Substitutions in a nanobody against a C-type lysozyme inhibitor domain

The target is a C-type lysozyme inhibitor domain-containing protein from Burkholderiales.

Target sequence: MRSVHAWGGVLALATGLACAQGGKPPKAEKKSQPQEVSLSCEAVYLPARTTWTRLVRIGYDQQRVRTVQIDGVPVYTFNVRDTVILTSTDNERIQIDTAAQTWSSDFRGAATSQGRCERR

Starting nanobody sequence: AVQLQASGGGFVQPGGSLRLSCAASGFTSSLKVVGWFRQAPGKEREFVSAINLNTGRTYYADSVKGRFTISRDNSKNTVYLQMNSLRAEDTATYYCAAATDIGPFLPEFAKYWGQGTQVTVSS

Here is the predicted structure of the unmutated complex.
Amino acid sequence: MRSVHAWGGVLALATGLACAQGGKPPKAEKKSQPQEVSLSCEAVYLPARTTWTRLVRIGYDQQRVRTVQIDGVPVYTFNVRDTVILTSTDNERIQIDTAAQTWSSDFRGAATSQGRCERR
Amino acid sequence: AVQLQASGGGFVQPGGSLRLSCAASGFTSSLKVVGWFRQAPGKEREFVSAINLNTGRTYYADSVKGRFTISRDNSKNTVYLQMNSLRAEDTATYYCAAATDIGPFLPEFAKYWGQGTQVTVSS
């Protein structure tokens, strides 16, 4: 009789979120450092079909997003819905899905963008 | 208000070099991105290069990668475009432009524009 032990082995699906939480320094030394994730997103803007690298830095505290920077500039108004950060600059509304690693935006009706992000 | 003054254009033989300057004055602390566009007669204005003033990240059109270098001198509020290995197809009016917000450096993104400076590459 073979008991299927899938009950204990299948629950590893949260490893993607653990990767985000695993952004702490590689050494286990007890230096107090912020948890930070950096994304490099290659956004393709339409209608022009031009590609722009967008840099995203996300600061975590207690597994919650506390800070967001876009292209080196802090963005102080943002919402988090599940794995998606929703934010804006003066001219651009931005969505970043940290689990799917995707970027999308709307630049004042003049352009839209979509792209993929890579962790750095 | 911000004013941009572009300079450094001229005539040069193929393979030669020029350095364009974009001097900014006024409320320059508001600027986030500075860069260059160019337009040849009968062609659409095209992106050449840009620099993010917060990160220092540089951007280049594919047609100029490896030949042009954008840089800045914050003490002088000046951005430079070093143009090496110039070709006939680089002949254009070059415009300095600046944006006050982060984003793609599209013409409609730029808030301030300098007057053009002519670059002519010919034998």

Every structure and every verdict here comes from computation, not from measurement.

1. We begin with P104F in the nanobody's CDR3, where the proline rests against Y45 and W52 of the target. This variant is a far poorer predicted binder than the starting sequence, which remains our working design. It has no reliable modelled pose, so we can only infer the cause: phenylalanine may be too large for the site, or the loop may need proline's constrained backbone.

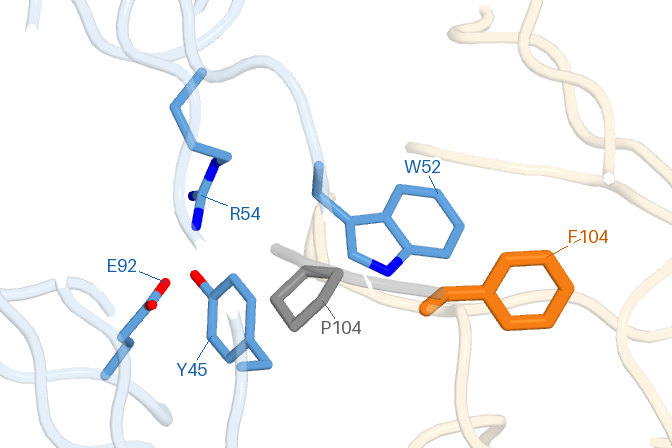
P104F laid onto the earlier design's pose, with the old side chain in gray, the new one in orange and target residues Y45, W52, R54 and E92 in blue. In every panel, a dashed line is a polar contact in that particular model; the discussion ignores those that don't recur across predictions.

2. Next is D101T, also in CDR3. The aspartate hydrogen-bonds to the backbone of target D90 and N91, while lying against D90 and close to its negative charge. The substitution is predicted to weaken binding, and the variant cannot be placed with confidence. Threonine removes a like-charge pairing, but its hydroxyl may be a poor replacement for a carboxylate in those hydrogen bonds.

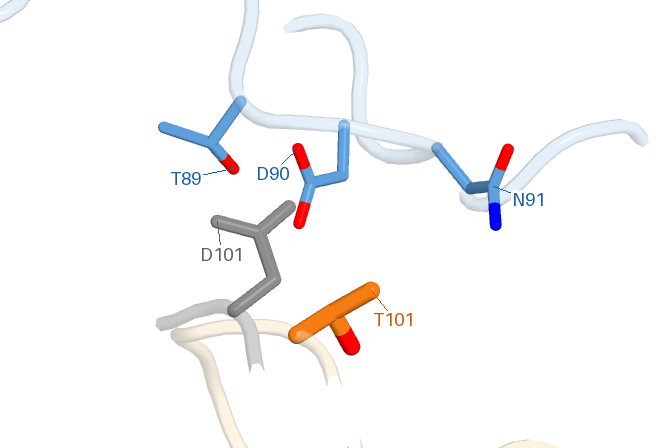
D101T beside target residues T89, D90 and N91.

3. D101S replaces the same aspartate, at the target's D90 and N91, with a small, unbranched serine. It underperforms in silico against the working design, again without a dependable pose. Threonine's branching is therefore unlikely to be the whole explanation for the previous result.

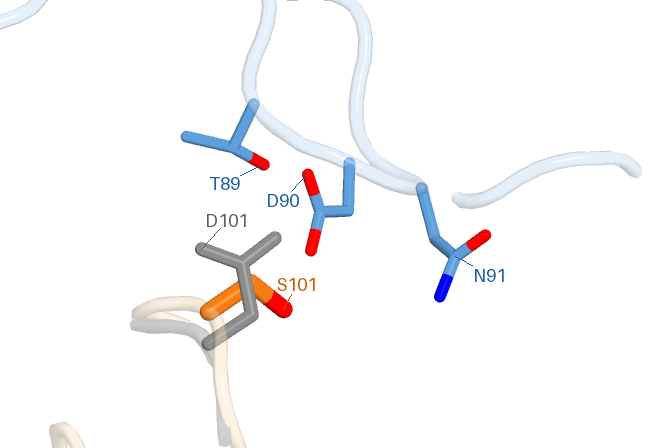
D101S with target residues T89, D90 and N91.

4. D101N keeps the shape of the side chain that meets this target loop but removes its charge. The result is a poorer predicted binder whose placement is uncertain. Since even this close mimic falls short, the carboxylate itself seems to matter, perhaps as a strong hydrogen-bond acceptor.

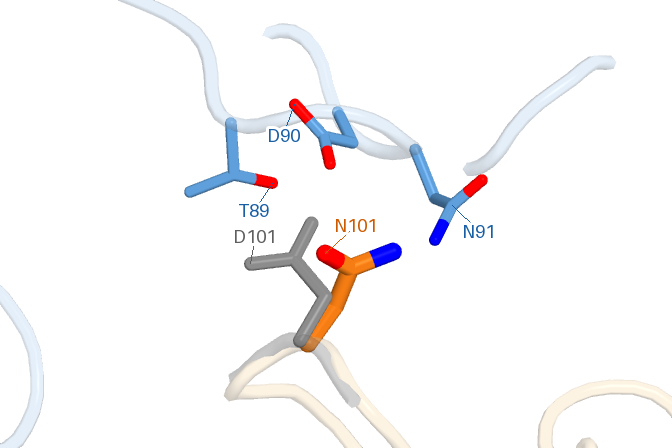
D101N superimposed on the earlier design's pose, near target T89, D90 and N91.

5. With G103W we change a CDR3 glycine that only grazes target R54, D71 and E92. This is predicted to impair binding, and no trustworthy pose emerges. Sparse contact need not mean spare room: the loop may pass too close to the target for an indole ring, or need a bend that favors glycine.

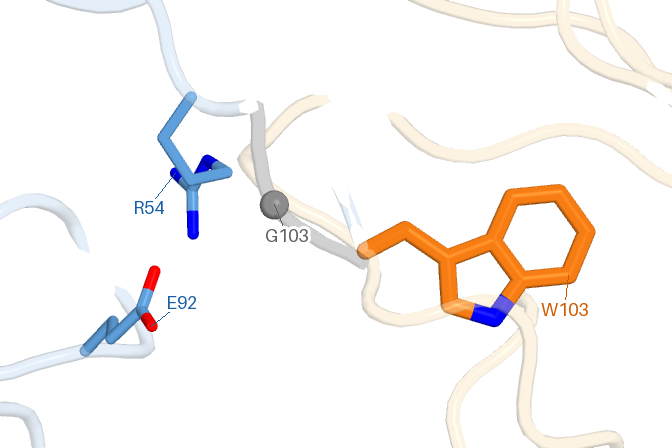
G103W laid onto the earlier design's pose, with target R54 and E92.

6. The neighboring isoleucine, changed in I102N, nestles among target I70, D71, V73 and T89. The variant is a poorer predicted binder, so the working design is still the starting sequence. We have no reliable contacts for the asparagine, but a polar amide is probably ill suited to a patch that offers so much nonpolar surface.

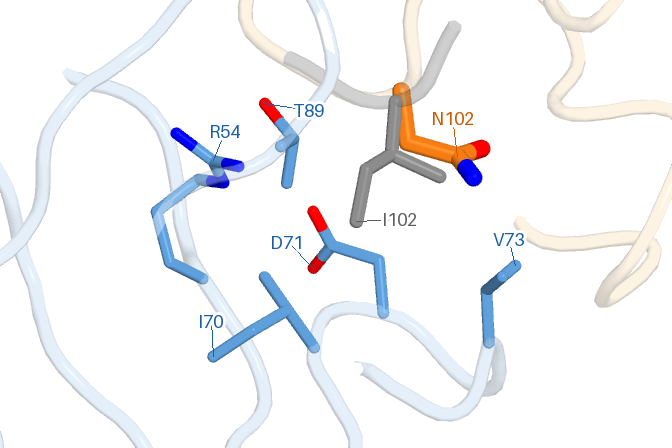
I102N among target residues R54, I70, D71, V73 and T89.

7. R57I takes us to CDR2, where the arginine hydrogen-bonds to target T53 and lies along both T53 and L55. The substitution is predicted to strengthen binding, and it enters the working design. Isoleucine retains only the packing against L55. A compact hydrophobic group may suit that leucine better than a long, charged chain does, enough to outweigh the lost hydrogen bond.

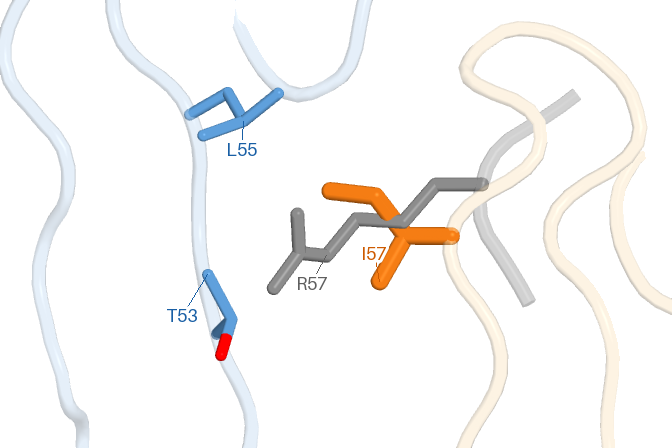
R57I next to target residues T53 and L55.

8. On that background, F105L changes a CDR3 phenylalanine that leans on target W52. The variant outperforms the working design in silico, so we carry L105 forward with I57. Leucine still meets W52, while binder A50 gains contact with W52 and binder I57 with target T53. The smaller side chain plausibly lets CDR2 settle closer to this target strand.

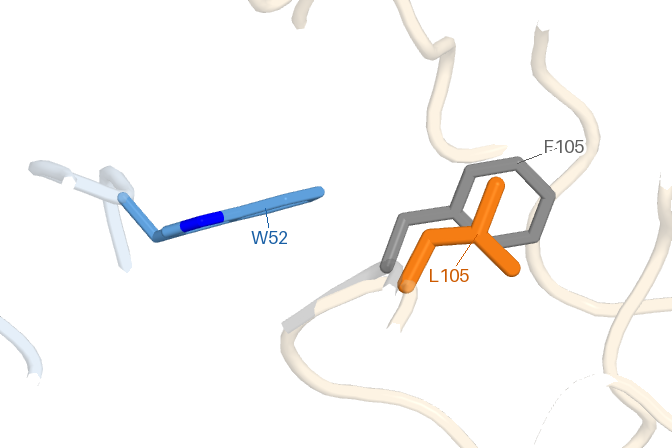
F105L beside target residue W52.

9. N54S shortens a CDR2 asparagine that makes only glancing contact with target D71, G72 and V73. Predicted binding is essentially unchanged, and we keep the asparagine. Serine skims the same residues, which suggests that this side chain contributes little in the present pose.

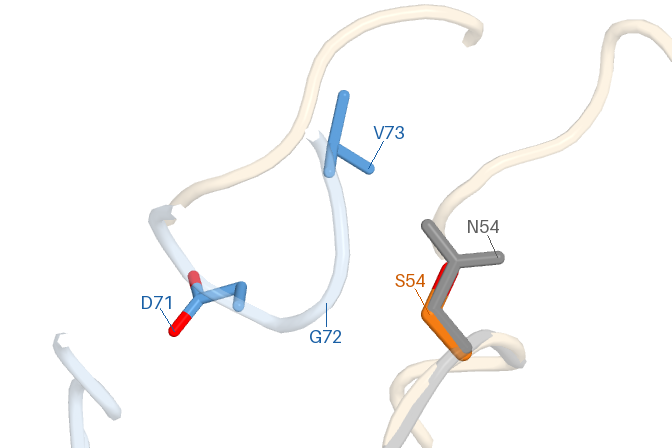
N54S with target residues D71, G72 and V73.

10. Back in CDR3, F109D replaces a ring that lies across target F107, R108 and A110. It is predicted to weaken binding. Of those residues, aspartate reaches only F107, although binder D101 gains a hydrogen bond to the backbone of target D90. No salt bridge to R108 appears, so the likely cost is broad packing lost with little in return.

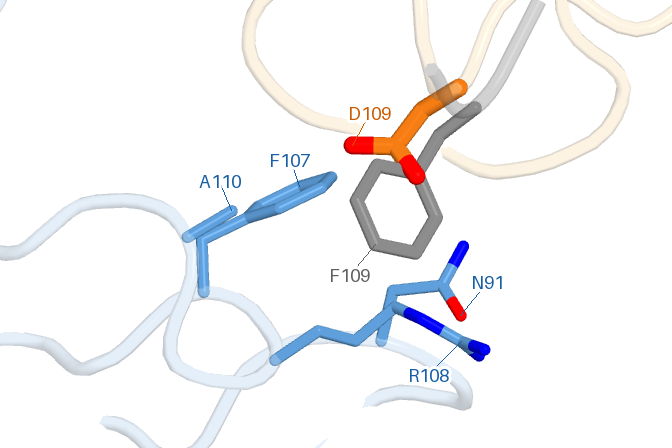
F109D near target residues N91, F107, R108 and A110.

11. F109Q puts a neutral amide in place of the same ring, over target F107, R108 and A110. This variant also underperforms in silico. Contact again narrows to F107, and binder D101 again bonds to the target's D90 backbone. Because glutamine is uncharged, the missing ring explains both results more simply than charge does.

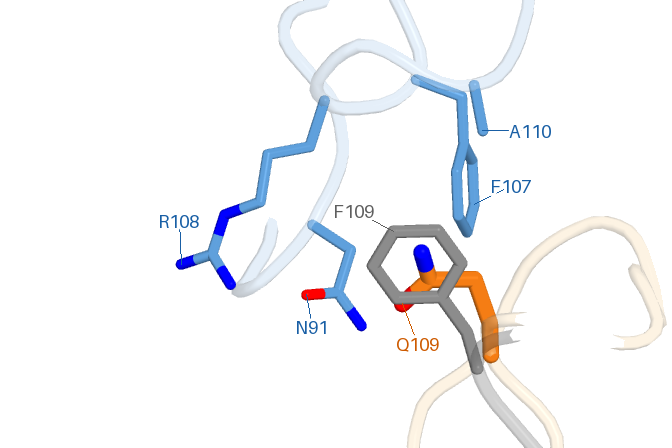
F109Q with target residues N91, F107, R108 and A110.

12. I57R restores the original arginine where isoleucine now touches target T53 and L55. The reversal is predicted to impair binding, and I57 stays. Arginine touches both residues too, and binder D101 adds a hydrogen bond to target T89, so the contacts alone do not explain the decline. The preference for isoleucine does, however, hold with either F105 or L105 in the binder.

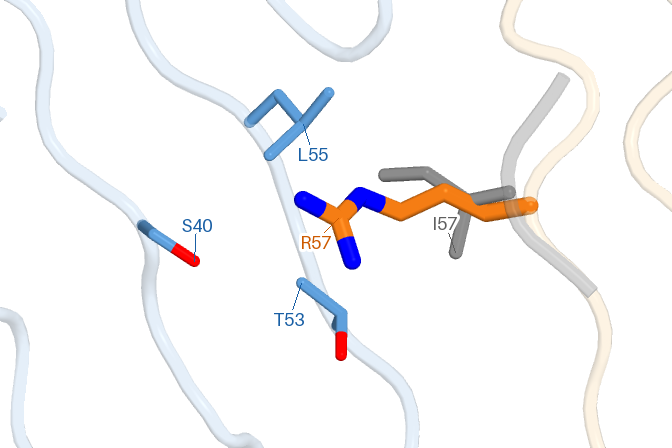
I57R beside target residues S40, T53 and L55.

13. D101K reverses the charge of the aspartate, which in the working design sits against target D90 and hydrogen-bonds to N91. We get a poorer predicted binder. Lysine does form a salt bridge with D90, but the bond to N91 disappears, and binder F109 loses contact with target R108. As with the neutral replacements, aspartate's hydrogen bonding appears to be worth more than relief from charge repulsion.

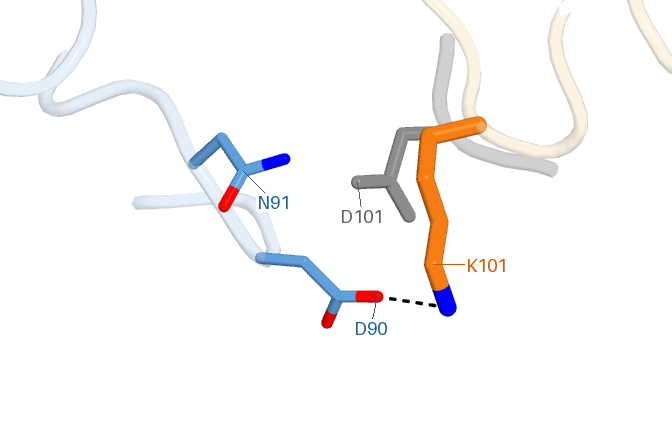
D101K next to target residues D90 and N91.

14. G103K puts a long, positive side chain on the glycine that now brushes target W52, R54, D71 and E92. This is predicted to weaken binding greatly, and the complex has no convincing pose. The acidic neighbors might seem inviting for lysine, but crowding or backbone strain probably outweighs any attraction.

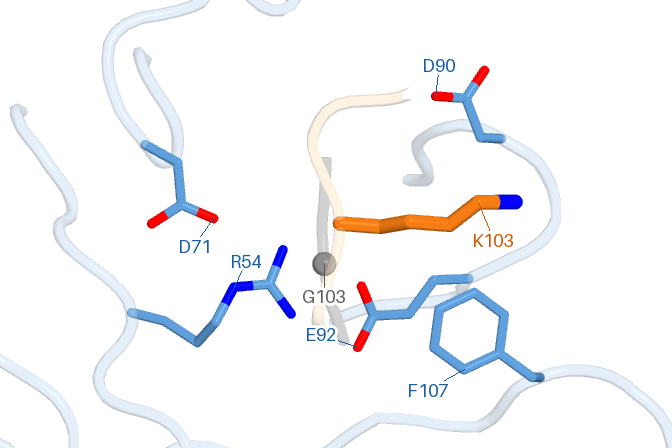
G103K among target residues R54, D71, D90, E92 and F107.

15. G103W returns, this time alongside I57 and L105, with the glycine lightly touching target W52, R54, D71 and E92. The variant underperforms the working design by a wide margin in silico and cannot be positioned reliably. An aromatic and a charged replacement both fare badly, which points to size or loop geometry as the constraint.

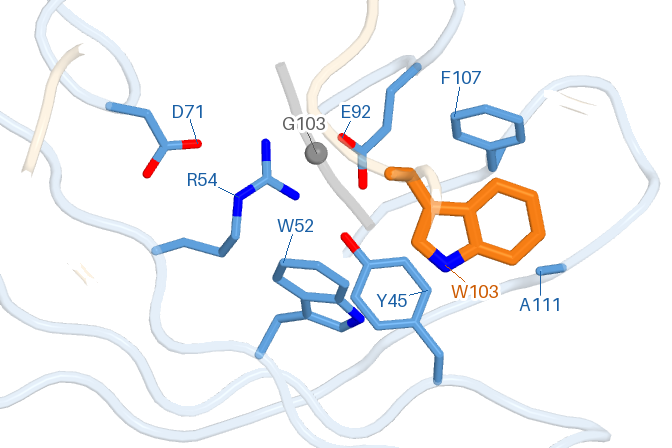
G103W with target residues Y45, W52, R54, D71, E92, F107 and A111.

16. N54W brings the same bulky ring to CDR2, where the asparagine sits at the fringe of target D71, G72 and V73. The variant performs about equally in silico and is not carried forward. Tryptophan packs against V73, while binder D101 trades its hydrogen bond to target N91 for bonds to T89 and the D90 backbone. This position apparently has room, but filling it brings no clear benefit.

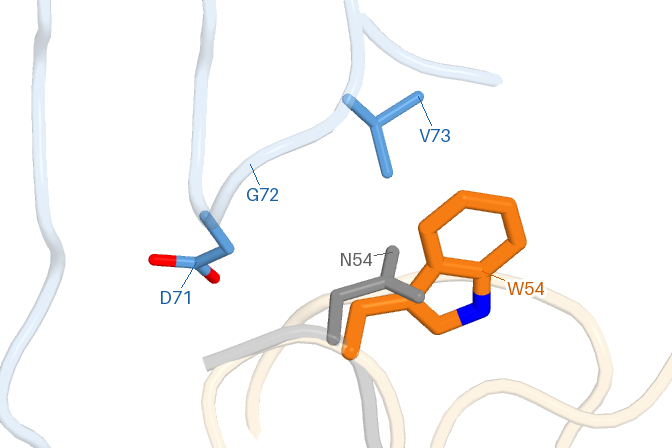
N54W beside target residues D71, G72 and V73.

17. F109V swaps the ring covering target F107, R108 and A110 for a smaller hydrophobic group. The substitution is predicted to impair binding. Valine holds only F107, and binder D101 exchanges its bond to target N91 for one to the D90 backbone. Every replacement for F109 loses R108 and A110, so hydrophobicity without the ring's reach seems insufficient.

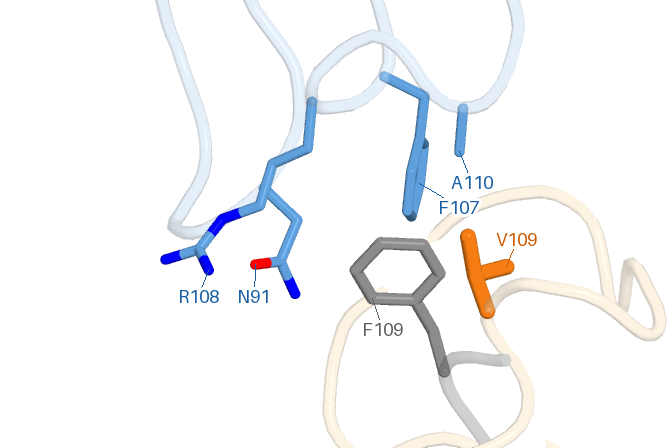
F109V near target residues N91, F107, R108 and A110.

18. Y59H alters a CDR2 tyrosine that rests on target W52 and T53 and hydrogen-bonds to the T53 backbone. This variant is a better predicted binder and becomes the working design. Histidine gives up the packing against T53 but keeps W52 and the backbone bond, and binder N54 gains a hydrogen bond to the backbone of target G72. The smaller ring may let CDR2 seat more comfortably while preserving its main contacts.

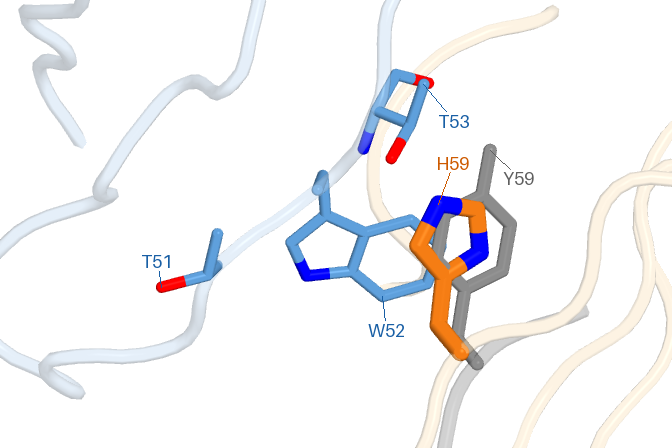
Y59H with target residues T51, W52 and T53.

The best design overall combines R57I, Y59H and F105L. It is a far better predicted binder than the starting nanobody, and its interface is modelled with confidence.

Final sequence: AVQLQASGGGFVQPGGSLRLSCAASGFTSSLKVVGWFRQAPGKEREFVSAINLNTGITHYADSVKGRFTISRDNSKNTVYLQMNSLRAEDTATYYCAAATDIGPLLPEFAKYWGQGTQVTVSS

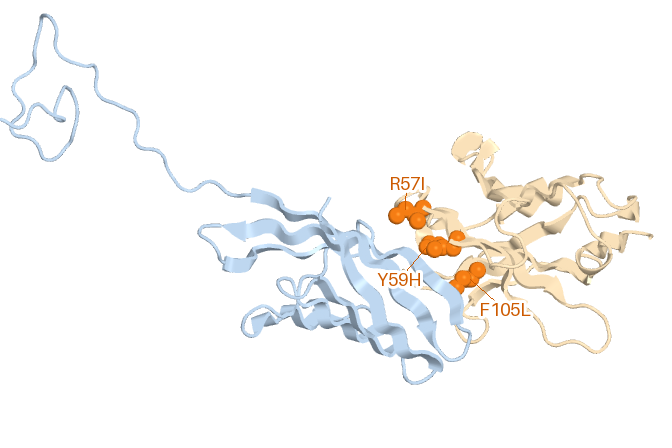
The whole final complex, with the target in pale blue, the binder in pale orange and the side chains that differ from the start as orange spheres.

So what does this target want from a binder? The predictions favor close packing around target W52, supplied by the binder's framework F47 together with A50, H59, P104 and L105. Along this target strand, moderate size is preferred: leucine over phenylalanine at binder position 105, histidine over tyrosine at 59, and a nonpolar isoleucine over arginine at 57, facing target T53 and L55.

Elsewhere in CDR3, the predictions favor aspartate at 101 to hydrogen-bond with the target loop from T89 to N91, despite the like charge nearby. They also favor a hydrophobic isoleucine at 102 against target I70 and V73, and a broad phenylalanine ring at 109 spanning target F107, R108 and A110. Binder position 54 appears permissive, accepting both serine and tryptophan when tested before Y59H.

The largest predicted losses come from adding bulk at binder G103 or P104, so both are best left alone. The models also argue against a polar residue at 102, a smaller or polar one at 109, and giving up D101 for a neutral side chain or a salt bridge.